# Substitutions in a minibinder against sporulation initiation phosphotransferase F

A phenylalanine on a surface helix is the landmark of this site on bacterial sporulation initiation phosphotransferase F. Two aspartates flank it, and beyond them lies a hydrophobic patch bordered by arginines. All structures and effects described here came from a structure prediction model rather than experiment, and may not reflect real binding.

Target sequence: MDAKDHNNPELFTASDVARFCQVDLKTIHNWADKGEIRHFRTPGRHLRFRRLDVLDFLRKYGYPIPEVLRLGKPKVVAVDEDANVLAALRRVLTRRFELTTFQDSFDALVAVGNLQPDAIILDVKTSGLDGLRLLERLKSIEATAHIRSIVYSGHEDMRKPALEAGAYDFILKGEVSELRDSLERLMGLDRT

Starting binder, 64 residues: MPKEYEGMSLEELKAIAREYLEKVSGLILGWTYRYLEEAIEESDDPDLVAWLAKRLRKFYEASQ

Structure prediction before any mutation:
């Protein structure tokens, strides 16, 4: 990434994470090698960490959350064939989030790899494609495994399957404030 | 079922979907290709495969 992202970097180095945790660089390399923090390596073998992966690590181990992890608007994709659902999400979410919506799950699938959202909101039944299968597949693929998912569905009985499939959360449709709160917690934007 | 695909067997529908998937393979990411390939080949639902064939065709035609 270049200078245009210095106020809200999407990628952090091992030195950045060492500074956040107040440990030496060797410790970060050891943690990455043990799988304690999700990461990838550049062709030059340098460690890189995505913002939400750093955030998850810091919260899990009780480190303070630096303000740099809270800058900017997180990118969110929402998929729902009901245009009224998407309109309601736009009214509530666009103040804090950079929201892209799709009514067609095929269009979302084609776009998500290039958009690289921080989170995707989907129903368990998207047009044509099984939402839980899509969620599971995104988590299994290195290029998209970093994308978090929230299931937003009218089917309460799908809560347990959604969480078992790896969703960060399940929110019952109509509970838009609960969805916003869940996204804010996910993104480290909550104050409580 | 799309009208153009009425009367086709599941295997005929898969052949159409495969054809268009290959036509768009250079326009989509590798993992997207593998996801769509798996969805086509593992499905036993002709309505899903026909929908995929139609969406892949429309995507290809829009790219021309």

In the starting model, the binder's second helix laid Trp31, Tyr35 and Leu36 across the patch around target Leu109, while its Glu38 and Glu42 paired with target Arg137 and Arg133. The third helix surrounded the landmark, target Phe106, with Trp51, Arg55, Leu56 and Phe59.

A script chose the substitutions, all of them in the binder. Each step was built on and compared with the parent sequence, meaning the best design up to that point.

## Step 1: p.Ala39Ile

The substitution p.Ala39Ile was predicted to improve binding. Ala39, in the second helix, had only grazed target Arg133, and isoleucine also reached Leu129, though both contacts were light. Binder Arg55 additionally settled against target Asp104. The larger hydrophobic side chain may have filled spare room at the edge of the patch. This variant became the parent sequence.

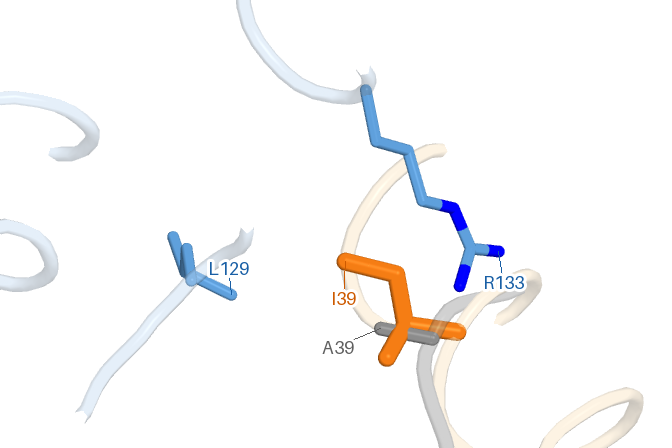
Close-up of p.Ala39Ile near target Leu129 and Arg133, with the old side chain gray, the new one orange and target residues blue. The close-ups each come from a single predicted structure, whose polar contacts are dashed; a bond that most other predictions lack is treated as absent in the text.

## Step 2: p.Phe59His

Introducing p.Phe59His was predicted to be harmless, though no improvement. In the third helix, Phe59 had rested on target Phe106 and Val110, and histidine kept only Phe106. A smaller, more polar ring apparently sufficed against the target's aromatic side chain. The parent sequence stayed the same.

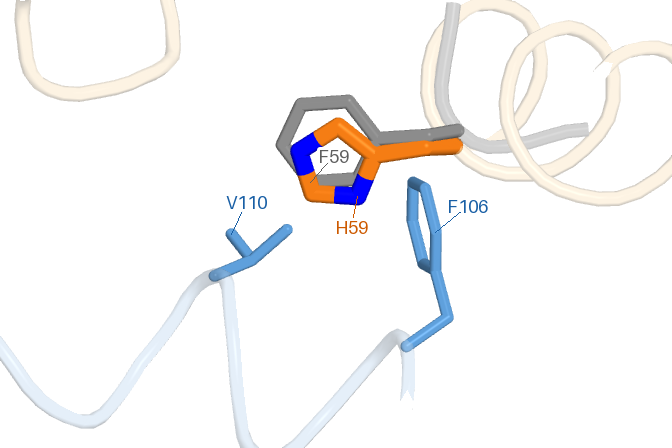
The p.Phe59His substitution with target Phe106 and Val110.

## Step 3: p.Leu29Lys and p.Ile39Gln

Together, p.Leu29Lys and p.Ile39Gln were predicted to impair binding. Loop residue 29 lay against target Gly113 as either leucine or lysine. Gln39 still brushed Leu129 but no longer Arg133, and binder Tyr35 picked up Leu129. Both substitutions made a hydrophobic side chain polar, which may have been the cost, but the small contact changes did not show which mattered. Neither was kept.

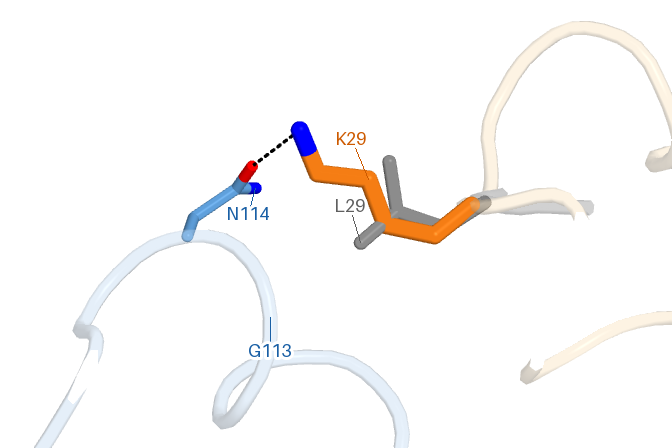
The p.Leu29Lys substitution beside target Gly113 and Asn114.

## Step 4: p.Leu29Val, p.Tyr35His, p.Leu36Ala and p.Glu38Tyr

The combination of p.Leu29Val, p.Tyr35His, p.Leu36Ala and p.Glu38Tyr was predicted to be very harmful, and the model could not place the binder reliably. In the parent sequence, Leu29 had met target Gly113, Tyr35 had covered Leu109, Leu134 and Arg137, Leu36 had adjoined Leu109, and Glu38 had paired with Arg137. Shrinking the hydrophobic side chains while removing a charge pair plausibly left too little to hold the second helix. The set was discarded.

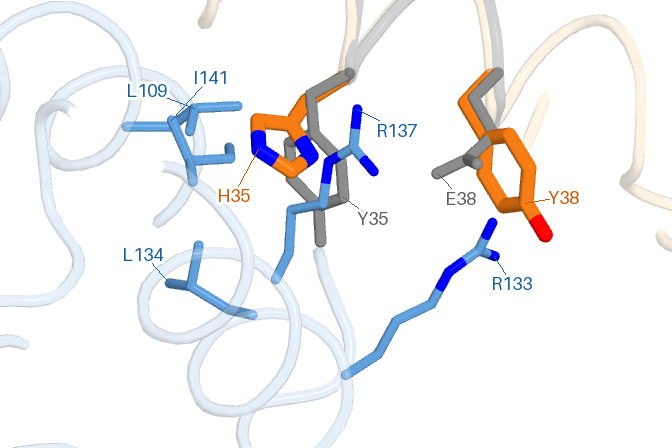
The p.Tyr35His and p.Glu38Tyr substitutions, overlaid on the parent pose, with target Leu109, Arg133, Leu134, Arg137 and Ile141.

## Step 5: p.Leu36Ile and p.Arg55Leu

With p.Leu36Ile and p.Arg55Leu, binding was predicted to be severely impaired, and no dependable pose emerged. Leu36 had lain on target Leu109, while Arg55 had leaned on Phe106 and formed salt bridges with Asp104 and Asp107. Leucine offers those aspartates no polar partner, and isoleucine's branch near the backbone could have altered packing at position 36. Either could have contributed, and both were dropped.

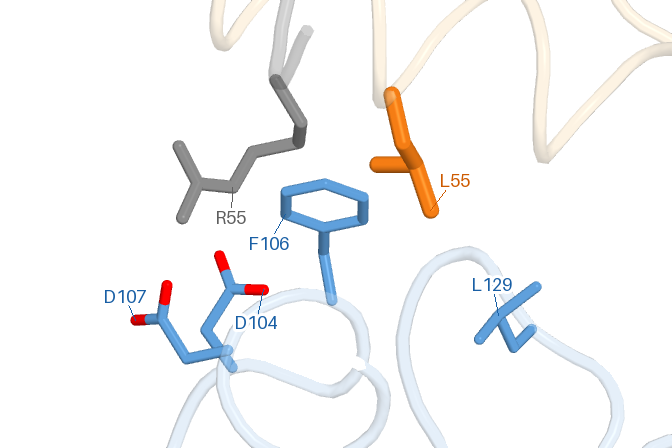
The p.Arg55Leu substitution with target Asp104, Phe106, Asp107 and Leu129.

## Step 6: p.Arg34Leu and p.Leu56Phe

The pair p.Arg34Leu and p.Leu56Phe was predicted to do considerable harm. Position 34, in the second helix, had no consistent target contact in either form, and Phe56 met target Phe106 as leucine had. However, the binder moved: Trp31 left target Leu109 and Val112 for Gln116, and Leu29 lost Gly113. New contacts from binder Thr32 and Tyr35 evidently did not compensate. The bulkier ring may have displaced the binder, though it was not tested alone. The parent sequence was retained.

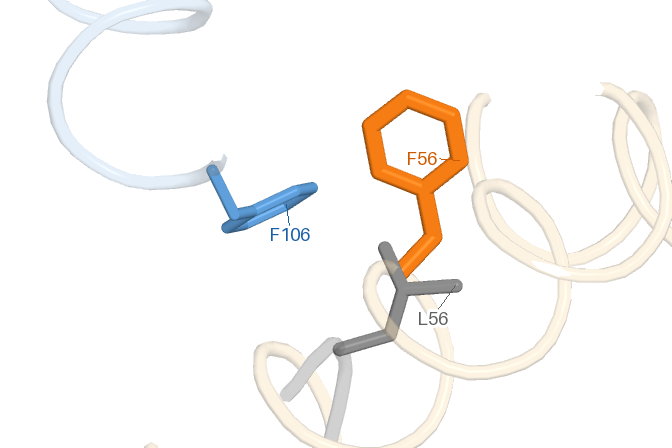
The p.Leu56Phe substitution next to target Phe106.

## Step 7: p.Tyr35Phe and p.Leu48Lys

Combining p.Tyr35Phe with p.Leu48Lys was predicted to be helpful. Phe35 kept the tyrosine's contacts with target Leu109, Leu134 and Arg137 and added Arg133. In the third helix, Leu48 had only skimmed target Gly128 and Leu129, and lysine skimmed Gly128 alone. The ring may have sat better against the arginines' aliphatic stems, or lysine may have suited a fairly exposed position. Both substitutions entered the parent sequence.

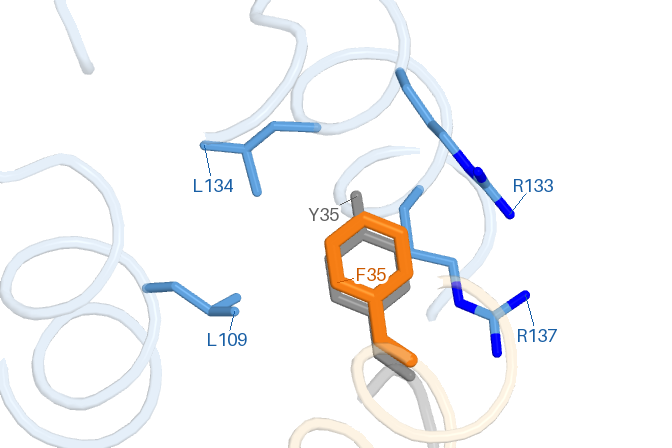
The p.Tyr35Phe substitution among target Leu109, Arg133, Leu134 and Arg137.

## Step 8: p.Arg55Gln and p.Leu56Ile

Making p.Arg55Gln and p.Leu56Ile was predicted to leave binding essentially unchanged. Gln55 gave up arginine's salt bridges to target Asp104 and Asp107 but hydrogen-bonded to Asp104, and both new residues stayed against Phe106. A neutral polar side chain therefore seemed an adequate stand-in for the charge. The pair was not carried forward.

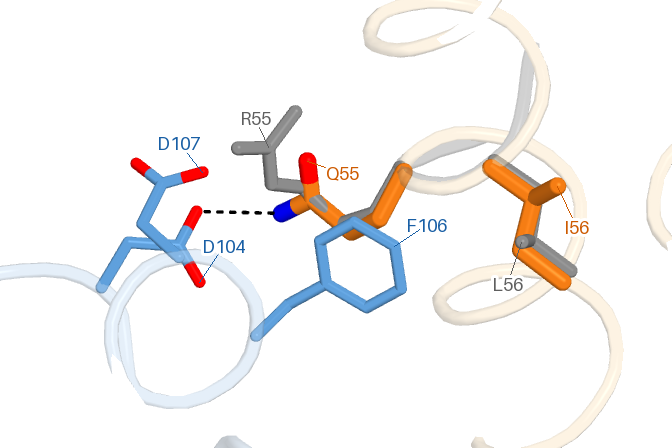
The p.Arg55Gln and p.Leu56Ile substitutions with target Asp104, Phe106 and Asp107.

## Step 9: p.Thr32Gln, p.Phe35Ile, p.Glu42Asp and p.Leu52Gln

A large loss of binding was predicted for p.Thr32Gln, p.Phe35Ile, p.Glu42Asp and p.Leu52Gln. Where Thr32 had rested on target Leu109, glutamine hydrogen-bonded to the backbone of Leu109 and Val110. Ile35 lost Arg133 and Leu134 and reached Ile141 instead. Asp42 kept the Arg133 salt bridge, and Gln52 remained on Phe106. Meanwhile binder Ile28, Leu29 and Trp31 came off target Val110, Gly113 and Leu109, respectively. The hydrophobic packing seemed to have loosened, with no single cause identifiable. None was adopted.

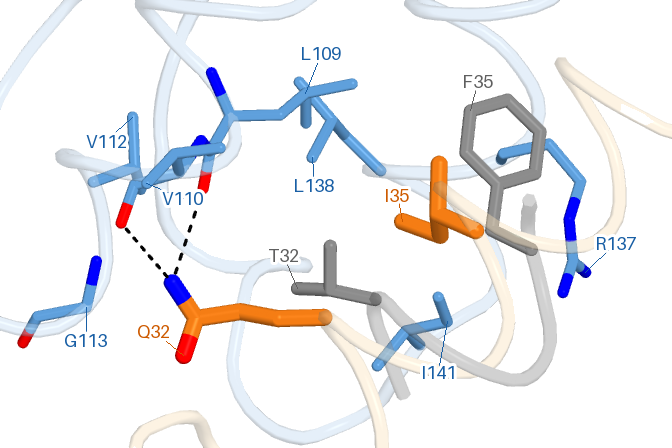
The p.Phe35Ile and p.Thr32Gln substitutions with target Leu109, Val110, Val112, Gly113, Arg137, Leu138 and Ile141.

## Step 10: p.Glu42Lys, p.Lys48Tyr, p.Arg55Met and p.Phe59Trp

The set p.Glu42Lys, p.Lys48Tyr, p.Arg55Met and p.Phe59Trp was predicted to impair binding greatly. The binder shifted, so that Lys42 met target Ile141 instead of pairing with Arg133, and Tyr48 lay on Arg137 rather than near Gly128. Met55 kept Phe106 but lost the aspartates, while Trp59 retained Phe106 and Val110. Binder Trp31 also left target Leu109. Losing charge pairs on both helices may have let the binder slide. The variant was set aside.

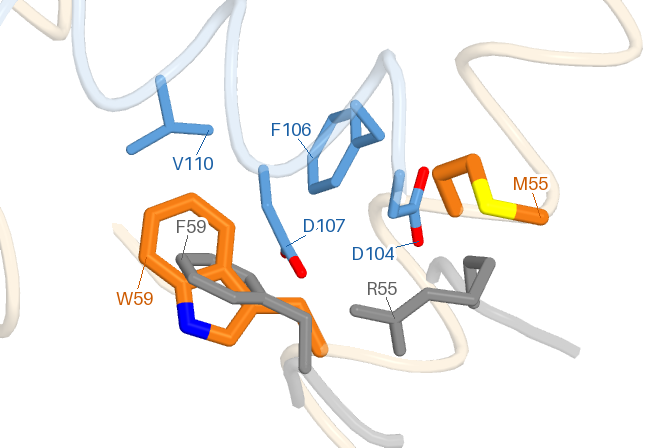
The p.Arg55Met and p.Phe59Trp substitutions with target Asp104, Phe106, Asp107 and Val110.

## Step 11: p.Phe35Glu and p.Glu38Asn

Jointly, p.Phe35Glu and p.Glu38Asn were predicted to be highly harmful. Glu35 formed a salt bridge with target Arg137 and touched Ile141, but abandoned Leu109, Arg133 and Leu134. Asn38 merely grazed Arg137, where glutamate had paired with both arginines. Moving the acid to position 35 thus uncovered hydrophobic surface, probably a poor trade. The parent sequence stood.

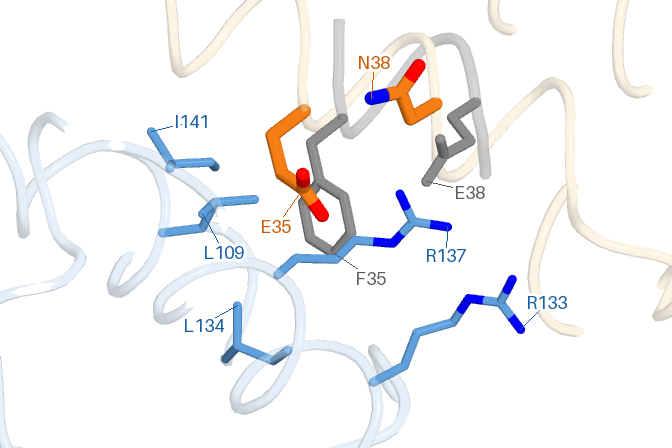
The p.Phe35Glu and p.Glu38Asn substitutions with target Leu109, Arg133, Leu134, Arg137 and Ile141.

## Step 12: p.Leu56Ile

On its own, p.Leu56Ile was predicted to be neutral. Isoleucine sat against target Phe106 just as leucine had, suggesting that either aliphatic shape of this size fitted. This agreed with step 8, and Leu56 stayed.

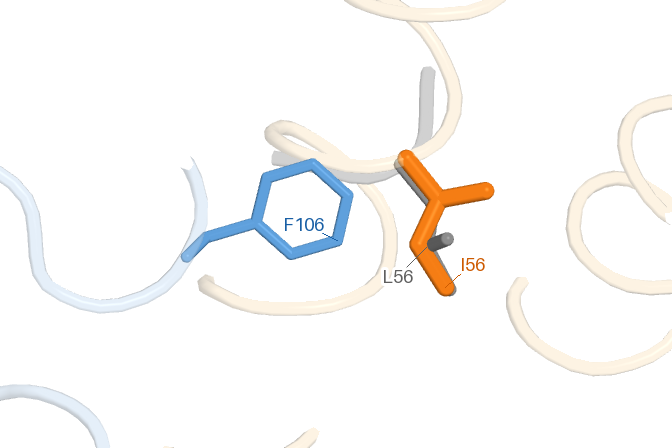
The p.Leu56Ile substitution beside target Phe106.

## Step 13: p.Leu29Ser, p.Trp31Glu, p.Lys48Arg and p.Phe59Ile

Binding was predicted to suffer badly from p.Leu29Ser, p.Trp31Glu, p.Lys48Arg and p.Phe59Ile, and the binder's placement became uncertain. Trp31 had spanned target Leu109, Val112, Leu138, Ile141 and Thr144, a largely nonpolar surface ill suited to glutamate. That made it the leading suspect, but Leu29 on Gly113, Phe59 on Phe106 and Val110, and the peripheral Lys48 were replaced too. Nothing was kept.

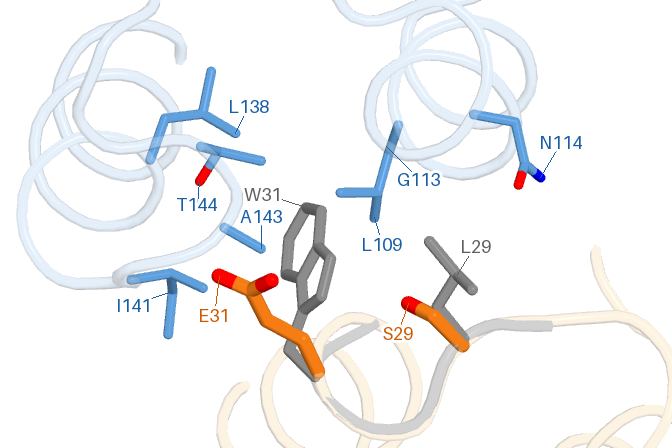
The p.Trp31Glu and p.Leu29Ser substitutions, overlaid on the parent pose, with target Leu109, Gly113, Asn114, Leu138, Ile141, Ala143 and Thr144.

## Step 14: p.Phe35Tyr, p.Arg55Gln, p.Lys58Arg and p.Phe59Tyr

Applied together, p.Phe35Tyr, p.Arg55Gln, p.Lys58Arg and p.Phe59Tyr were predicted to improve binding. The restored Tyr35 kept the phenylalanine's contacts and hydrogen-bonded to the backbone of target Leu134. Gln55 stayed on Phe106, while the salt bridges to Asp104 and Asp107 passed to Arg58, one helical turn along, where lysine had made no lasting contact. Tyr59 still covered Phe106 and Val110, and binder Thr32 gained Val110. Adding a hydrogen bond while preserving the charge pairs may explain the gain, although no substitution was isolated. This became the parent sequence.

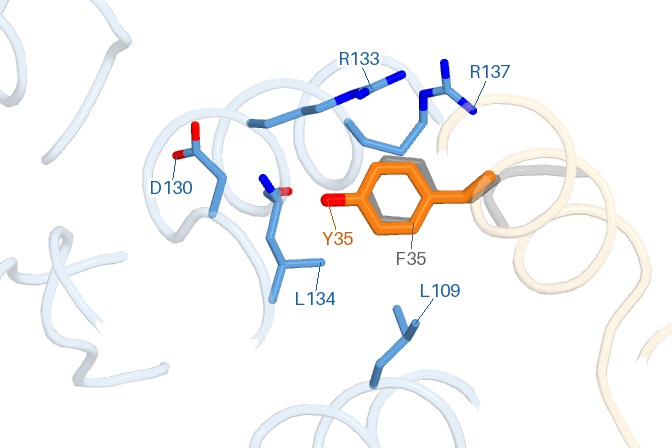
The p.Phe35Tyr substitution with target Leu109, Asp130, Arg133, Leu134 and Arg137.

## Step 15: p.Gln55His and p.Tyr59Ile

For p.Gln55His with p.Tyr59Ile, the prediction was severely impaired binding, with no trustworthy pose. Both original residues had lain against target Phe106, and Tyr59 also against Val110. Isoleucine removed a flat ring, as in step 13, while histidine put a rigid one in place of a flexible side chain. Either might have spoiled the fit around Phe106, and neither was retained.

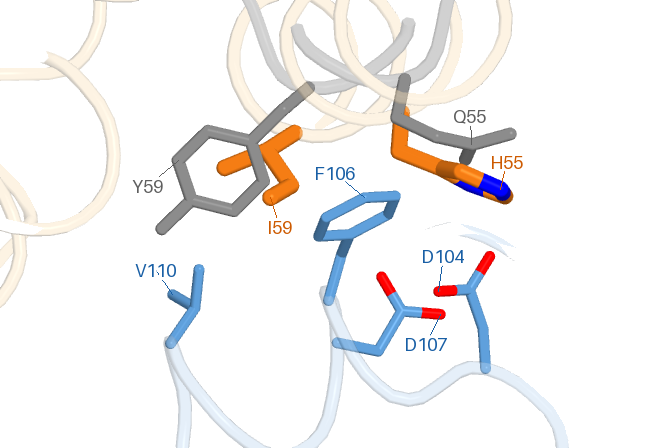
The p.Gln55His and p.Tyr59Ile substitutions with target Asp104, Phe106, Asp107 and Val110.

## Step 16: p.Tyr35Glu

By itself, p.Tyr35Glu was predicted to be very harmful. As in step 11, glutamate paired with target Arg137 and touched Ile141, giving up Leu109, Arg133 and Leu134, this time along with the backbone hydrogen bond. Binder Trp31 also lost target Arg137 and Leu138, and Glu38 lost its Arg133 salt bridge. The ring thus appeared both to cover the patch and to help position its neighbors. Tyr35 remained.

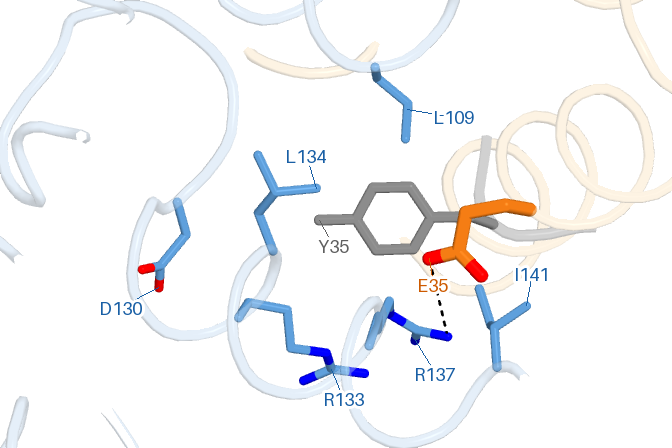
The p.Tyr35Glu substitution with target Leu109, Asp130, Arg133, Leu134, Arg137 and Ile141.

## Step 17: p.Gln55Met

The substitution p.Gln55Met was predicted to impair binding. Methionine met target Phe106 as glutamine had, and the only loss was distant, between binder Trp31 and target Arg137. The contacts explained little, though a nonpolar side chain may be less comfortable near the target's aspartates, consistent with steps 5 and 10. Gln55 was kept.

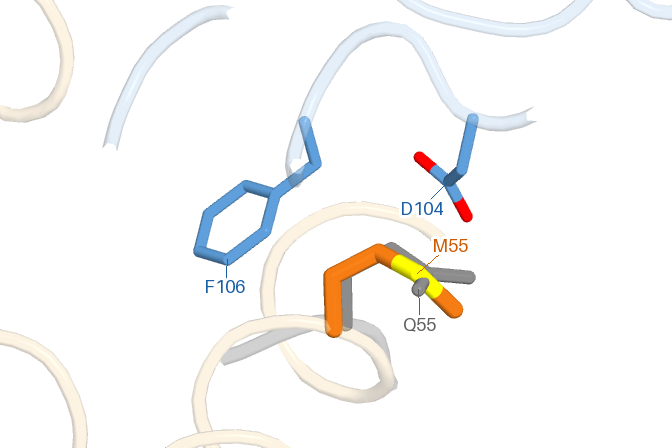
The p.Gln55Met substitution with target Asp104 and Phe106.

## The resulting design

The best design came from step 14. It was predicted to bind far better than the start, with a confidently modelled interface. Its net substitutions were p.Ala39Ile, p.Leu48Lys, p.Arg55Gln, p.Lys58Arg and p.Phe59Tyr, position 35 having returned to tyrosine.

Final sequence: MPKEYEGMSLEELKAIAREYLEKVSGLILGWTYRYLEEIIEESDDPDKVAWLAKQLRRYYEASQ

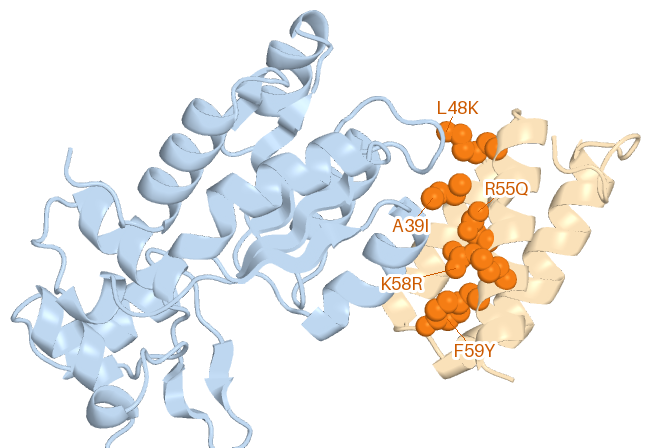
The whole final complex, with the target pale blue, the binder pale orange and side chains that differ from the start as orange spheres.

## What this target wants from a binder

The predictions favored large aromatics on the patch around target Leu109: tryptophan at binder position 31, and tyrosine or phenylalanine at 35. Binder Ile28, Leu29, Thr32 and Leu36 extended that packing, and isoleucine did better than alanine at 39. Around target Phe106, the favored arrangement was Trp51, Leu52, leucine or isoleucine at 56, and a ring at 59, whether tyrosine, phenylalanine or histidine.

At the edges, the predictions favored complementary charges: binder Glu38 and Glu42 facing target Arg133 and Arg137, and an arginine at 55 or 58 facing Asp104 and Asp107. Glutamine also suited 55, and the peripheral position 48 accepted lysine.

The clearest things to avoid were glutamate at 35, despite its salt bridge, and methionine at 55, each predicted to be harmful alone. Glutamate at 31, lysine at 42, leucine or histidine at 55, phenylalanine at 56 and isoleucine at 59 appeared only in unfavorable combinations, so the predictions argued against them less firmly.